The target is the bifunctional enzyme LpxC/FabZ from bacteria.

Target sequence: MQLDFEQIKELIPQRFPFIMIDKVLEVEPGKEVTAVKNVSGNETFFLGHFPEKAIMPGALIIEAMAQTAIILFATAKETKKDDKKQIYYFGSVKARFFHPVVPGDQLKIKAVNVKSLPNGAFVSAEAFVDDKKVAEAELIFSVRNE

Starting minibinder: GIEVKIEDIENGVIIEIKEDGEPLLEAFLRYNPDEKSLPPAFVFYAEGELEIEYKGDKVEVEIKVREVELKFTFN

Here is the predicted structure of the unmutated complex.
Amino acid sequence: MQLDFEQIKELIPQRFPFIMIDKVLEVEPGKEVTAVKNVSGNETFFLGHFPEKAIMPGALIIEAMAQTAIILFATAKETKKDDKKQIYYFGSVKARFFHPVVPGDQLKIKAVNVKSLPNGAFVSAEAFVDDKKVAEAELIFSVRNE
Amino acid sequence: GIEVKIEDIENGVIIEIKEDGEPLLEAFLRYNPDEKSLPPAFVFYAEGELEIEYKGDKVEVEIKVREVELKFTFN
């Protein structure tokens, strides 16, 4: 199943300038998602961030992985009831960074739901540029209804 | 050799790690206890690790690059 940007906006709460995911290439609901973030030289997060060399902040790579994981969870839900808003919090993040991400790169992010938790989930994510792994993370989410 | 510069700021730190003049990590970590958020930028220029744990009113951060290991607690 593929999702375009308008469909993604229906699944995740983030909006400009925090929405990171441009499209979903493949989703298996509740199991795994492969998504794309195009890194432009015109991104707001390059303003004032290392004037001599534009490098995507690692925190925003993690945010892109998190939004990919939220899509994974949101596609597993099919309800028309009065929905409680769900807010996802990090319980923990453990990430490794292998190569800088720069303008012109396309991040391909694969997120896998490794284990459901009583009030959250454990997600494994990997990010690639041109089939080279640039980052990976283990994400533990907590969920609250508000 | 490896050079580590850490500057303390309110609820945070500014970090620069270099090896022979080349950057390995640059970070600005500032915890906001009212919002329980850590919206700072960090960039790894080399292979490195970051771990963040949210423990109620505290946030613990661990950074590893080369032989350098840094640990911070914010509250």

All structures here, and all verdicts on whether an edit strengthens, weakens or preserves binding, are computed rather than measured.

What does L50Q+Y54N do to the starting design?

Prediction: The modelled interaction gets much weaker. Both positions lie in the binder's fifth strand, which pairs with a target strand. L50 makes a backbone hydrogen bond with target A95, while Y54 makes one with target G91 and rests against F90 and G91. The variant cannot be placed reliably on the target. Glutamine and asparagine can form the same backbone bonds, so the loss of hydrophobic bulk at one or both positions is a likely cause.

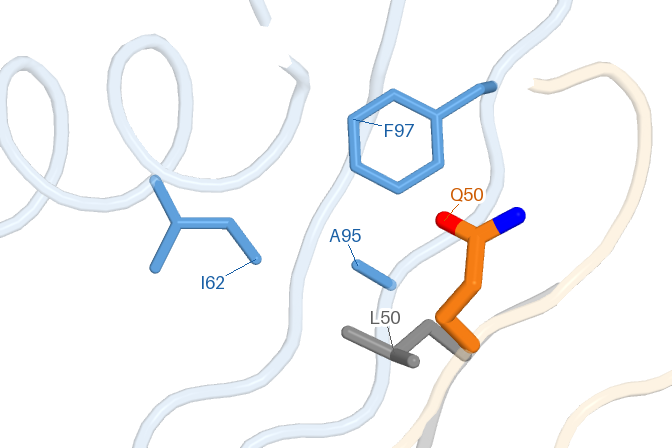
L50Q near target I62, A95 and F97, with the variant overlaid on the earlier design's placement, the old side chain gray, the new one orange and target residues blue. Throughout, dashed lines are the polar contacts of just the one model drawn; some don't hold up in repeat predictions, and the text doesn't count them.

How does the starting design respond to A41M+E47D?

Prediction: It becomes a poorer predicted binder. A41, in the binder's fourth strand, has no steady target contact, whereas loop residue E47 forms a salt bridge with target R96 and lies against F98. The edits enlarge one side chain and shorten the other. No dependable complex emerges, and this variant alone cannot separate their effects.

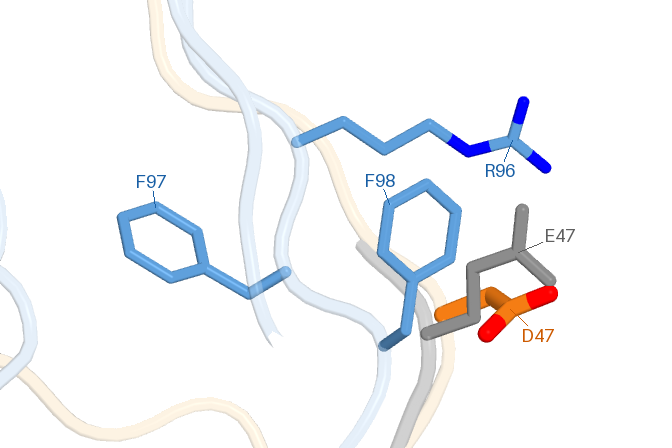
E47D beside target R96, F97 and F98.

What happens with I52E+Y54H?

Prediction: This variant is a far poorer predicted binder, with no trustworthy position on the target. In the starting design, I52 and Y54 bond through their backbones to target V93 and G91. Glutamate replaces a branched hydrophobic side chain with a charge, and histidine offers target F90 a smaller, more polar ring. Either could unsettle the strand pairing.

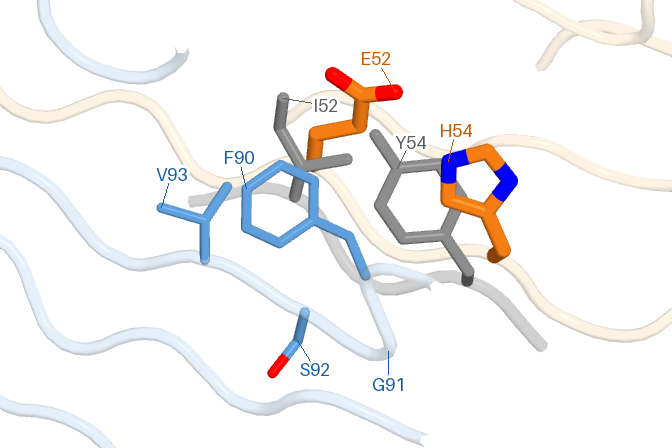
I52E+Y54H along target F90, G91, S92 and V93.

What about L50I on its own?

Prediction: The modelled interaction gets stronger, making this the best design so far. Position 50 keeps its backbone bond to target A95, while the binder's neighbouring E49 switches its salt bridge from target R96 to K94. Isoleucine is hydrophobic like leucine but branches closer to the backbone, a shape that favors strands. It may therefore steady the paired strand. L50I is carried forward.

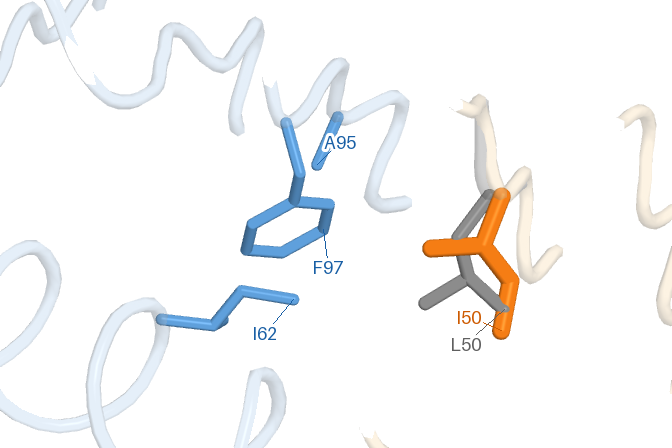
L50I with target I62, A95 and F97.

How does adding E26R affect the design?

Prediction: Modelled binding stays about the same. Position 26, in the binder's third strand, touches target F50 with either side chain. Reversing its charge adds a salt bridge to target E52, yet brings no clear gain, perhaps because pairing two charges costs them some favorable contact with water. The best design so far keeps E26.

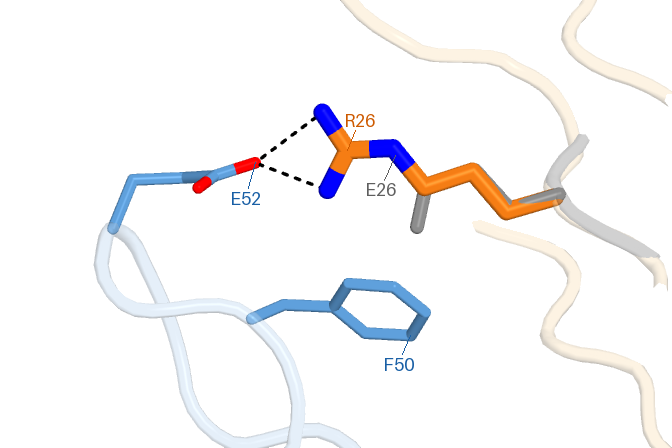
E26R next to target F50 and E52.

What does E47D do as a single edit?

Prediction: The modelled interaction gets weaker. Aspartate retains both the salt bridge to target R96 and the contact with F98, so the contacts do not explain the decline. The shorter side chain may suit the binder's loop less well. This also suggests that E47D contributes to the A41M+E47D result.

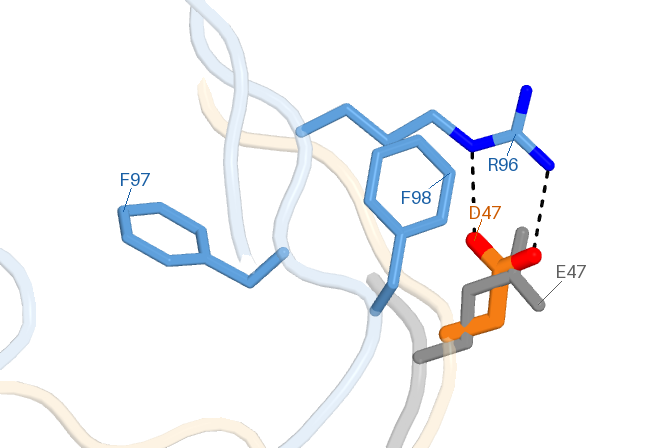
The single edit E47D with target R96, F97 and F98.

Where does P40A+I52K lead?

Prediction: The result is a much poorer predicted binder that finds no reliable placement. Before the edits, P40 in the binder's fourth strand only grazes target A59, and I52 pairs with target V93. Both a negative and a positive charge at position 52 now accompany large losses, suggesting a need for a hydrophobic residue there. Each comes with another edit, however, and removing a proline could itself loosen the binder.

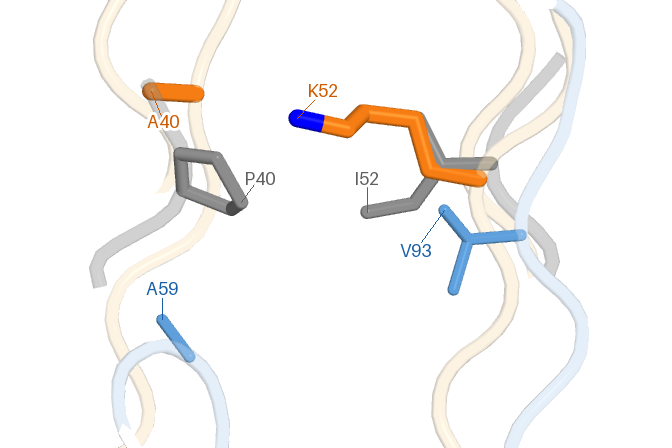
P40A+I52K near target A59 and V93, with the variant overlaid on the earlier design's placement.

How does E47L+Y54T fare?

Prediction: The modelled interaction becomes far weaker, and the arrangement of the complex is uncertain. Leucine cannot reproduce the salt bridge from E47 to target R96. Threonine suits a strand but lacks the broad ring that Y54 lays over target F90 and G91. Every variant that replaces Y54 does badly, which points to that ring without isolating it.

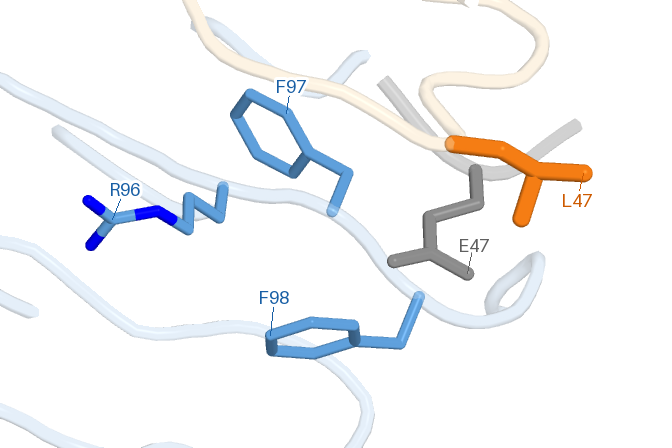
E47L near target R96, F97 and F98.

What follows from F42V+E47L?

Prediction: Predicted binding is much weaker, with no convincing fit to the target. F42, in the binder's fourth strand, makes a backbone hydrogen bond with target G58 and nestles against G58, A59 and I62 in a helix and F97 in a strand. Valine is probably too short to span this hydrophobic patch, although E47L could share responsibility.

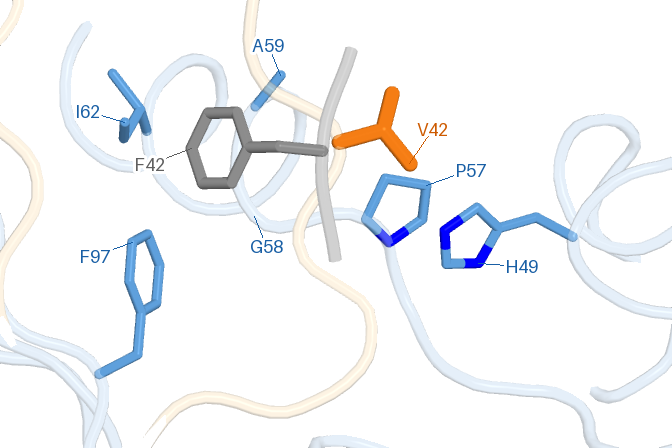
F42V among target H49, P57, G58, A59, I62 and F97.

What is the effect of Y45I?

Prediction: The modelled interaction is essentially unchanged. In a binder loop, Y45 leans on target I55, and isoleucine keeps that contact while also reaching target F50. An aromatic or an aliphatic side chain seems able to supply the nonpolar surface here, and an extra contact need not bring a gain. The best design so far retains Y45.

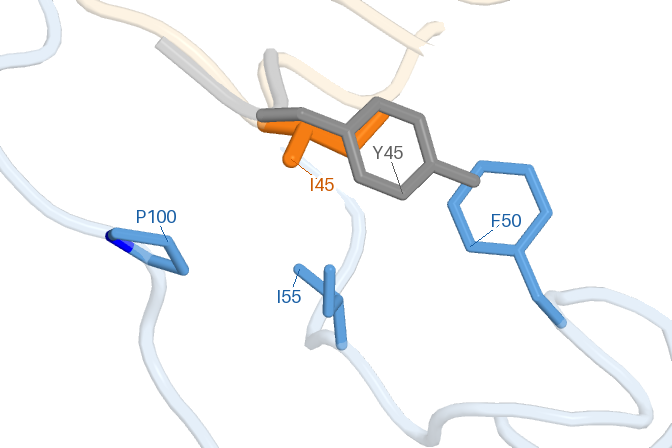
Y45I with target F50, I55 and P100.

What comes of combining edits as E26R+A41D?

Prediction: The variant is a better predicted binder. R26 again touches target F50 and forms a salt bridge with target E52. Where A41 has no steady partner, D41 lies against target H49 and hydrogen-bonds to it, a natural pairing of carboxylate and histidine. Since E26R alone makes little difference, the gain probably comes from A41D, by itself or in cooperation with the arginine. Both edits join L50I in the best design so far.

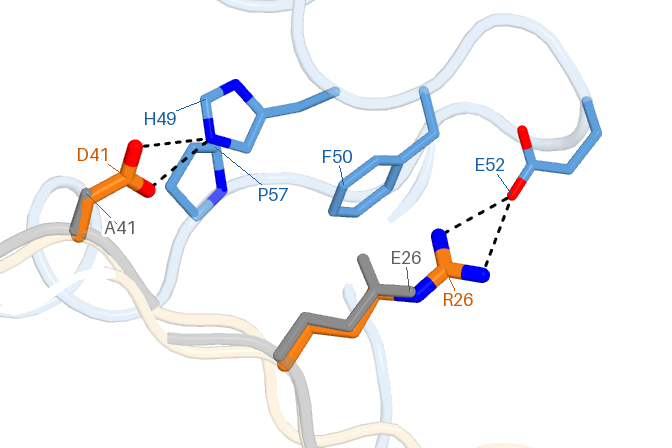
E26R+A41D beside target H49, F50, E52 and P57.

How does V43S compare with that design?

Prediction: It weakens the modelled interaction. V43, in the binder's fourth strand, sits against target loop residues F50 and I55, but serine reaches only F50. A smaller, polar side chain probably covers this hydrophobic surface less well, and serine is also less inclined to form strands.

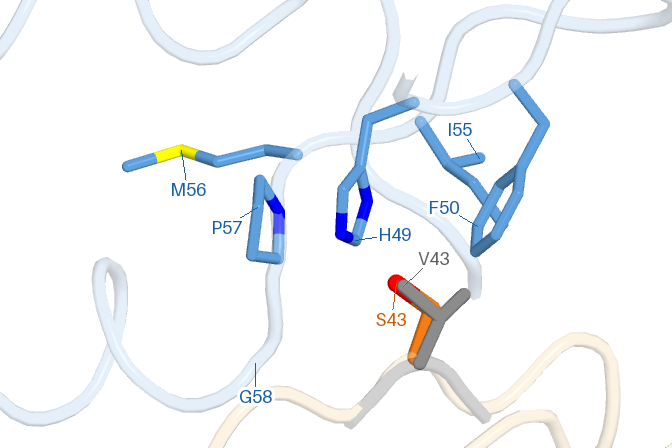
V43S among target H49, F50, I55, M56, P57 and G58.

What changes with D41E+F42L?

Prediction: The design becomes a poorer predicted binder. E41 preserves the hydrogen bond and contact with target H49. L42 keeps the backbone bond to target G58 but loses the ring's close fit against G58, A59, I62 and F97, while binder P40 settles against A59. Losing the ring is the likelier cause, in keeping with the F42V variant, though a cost from the longer acid cannot be excluded.

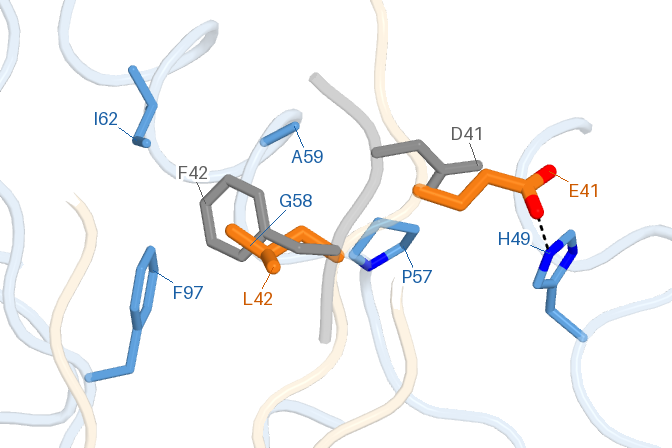
D41E+F42L with target H49, P57, G58, A59, I62 and F97.

And what does V43A do?

Prediction: The modelled interaction gets weaker. Like serine, alanine keeps the contact with target F50 and loses I55, and a new contact between binder Y45 and target F50 does not make up the difference. Alanine is nonpolar, so polarity cannot explain both results at position 43. Valine's size and branched shape appear to matter.

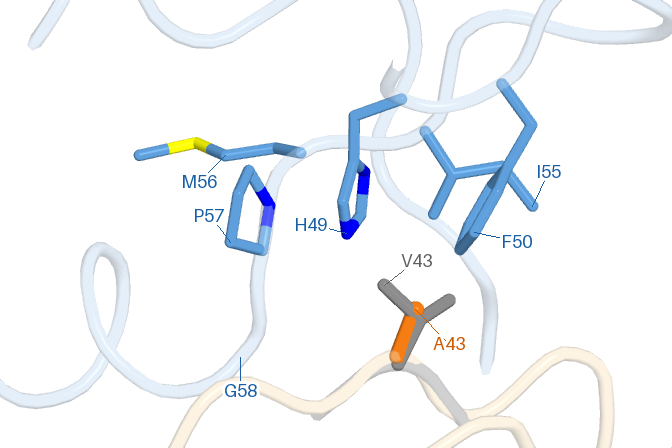
V43A near target H49, F50, I55, M56, P57 and G58.

How does the design take F44Y?

Prediction: It is about as good a predicted binder as before. Either ring at this fourth-strand position rests against target F97. Nearby, binder V43 gains contact with target P57, and binder Y45 with target F50, without clear benefit. The added hydroxyl seems to be tolerated, and the best design so far keeps F44.

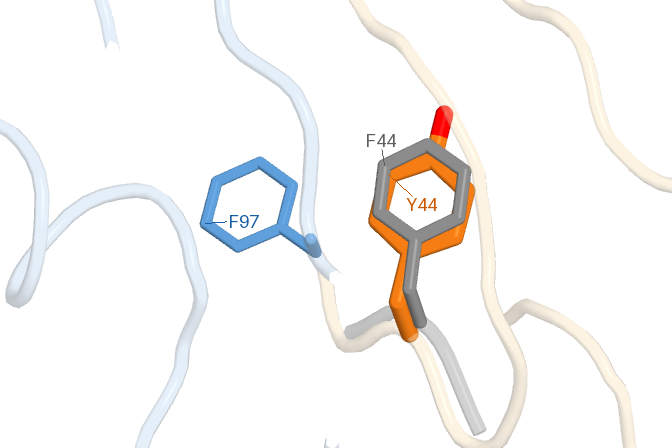
F44Y beside target F97.

What results from P39Y+E47P?

Prediction: The modelled interaction gets stronger, and both edits are kept. Position 39, in the binder's fourth strand, has no steady target contact as either proline or tyrosine. In the design being edited, E47 touches target F98 but no longer forms a salt bridge with R96, and P47 merely brushes target F97 and F98. These contacts do not explain the gain. Proline may stiffen the loop, or tyrosine may suit the strand better, but neither edit is tested alone.

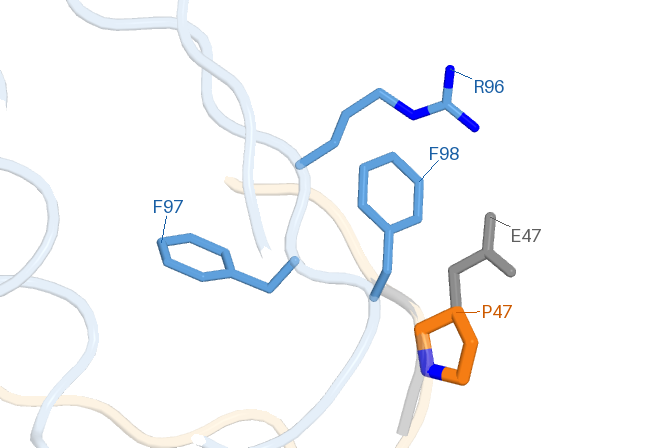
E47P next to target R96, F97 and F98.

The best design overall carries E26R+P39Y+A41D+E47P+L50I and is a far better predicted binder than the starting design, with a confidently modelled interface.

Final sequence: GIEVKIEDIENGVIIEIKEDGEPLLRAFLRYNPDEKSLYPDFVFYAPGEIEIEYKGDKVEVEIKVREVELKFTFN

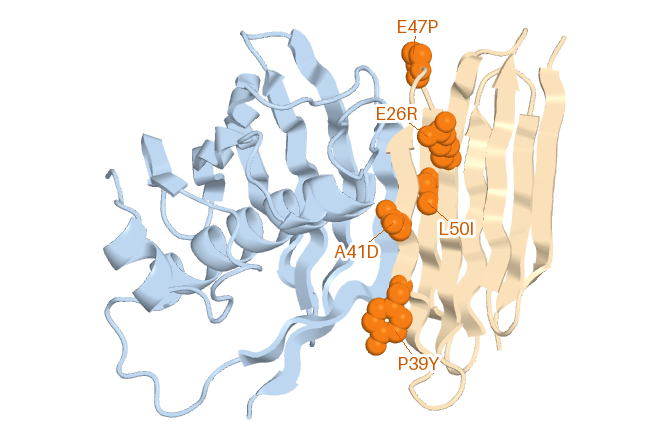
The whole final complex, with the target pale blue, the binder pale orange and the side chains that differ from the start as orange spheres.

Against this target, the predictions favor a binder strand that pairs with the target's own, using backbone bonds from binder G48, I50, I52 and Y54 to target F97, A95, V93 and G91, respectively. Isoleucine is preferred to leucine at 50. Keeping a hydrophobic residue at 52 and tyrosine at 54 looks prudent, although that evidence comes from paired edits. Along the same strand, binder E49 offers a negative charge to target K94.

Beside this pairing, the predictions favor phenylalanine at binder position 42 against the target's helix and F97, and valine at 43 against target F50 and I55. Aspartate at 41 suits target H49, accompanied by arginine at 26 facing target E52. There is more freedom at binder position 44, which accepts phenylalanine or tyrosine, and at 45, which accepts tyrosine or isoleucine. Tyrosine at 39 and proline at 47 are favored as a pair.

The clearest things to avoid are a smaller side chain at 43 and aspartate at 47, each of which weakens predicted binding by itself. Paired edits also argue against removing the ring at 42, placing leucine at 47, and putting polar or charged replacements at 50, 52 or 54.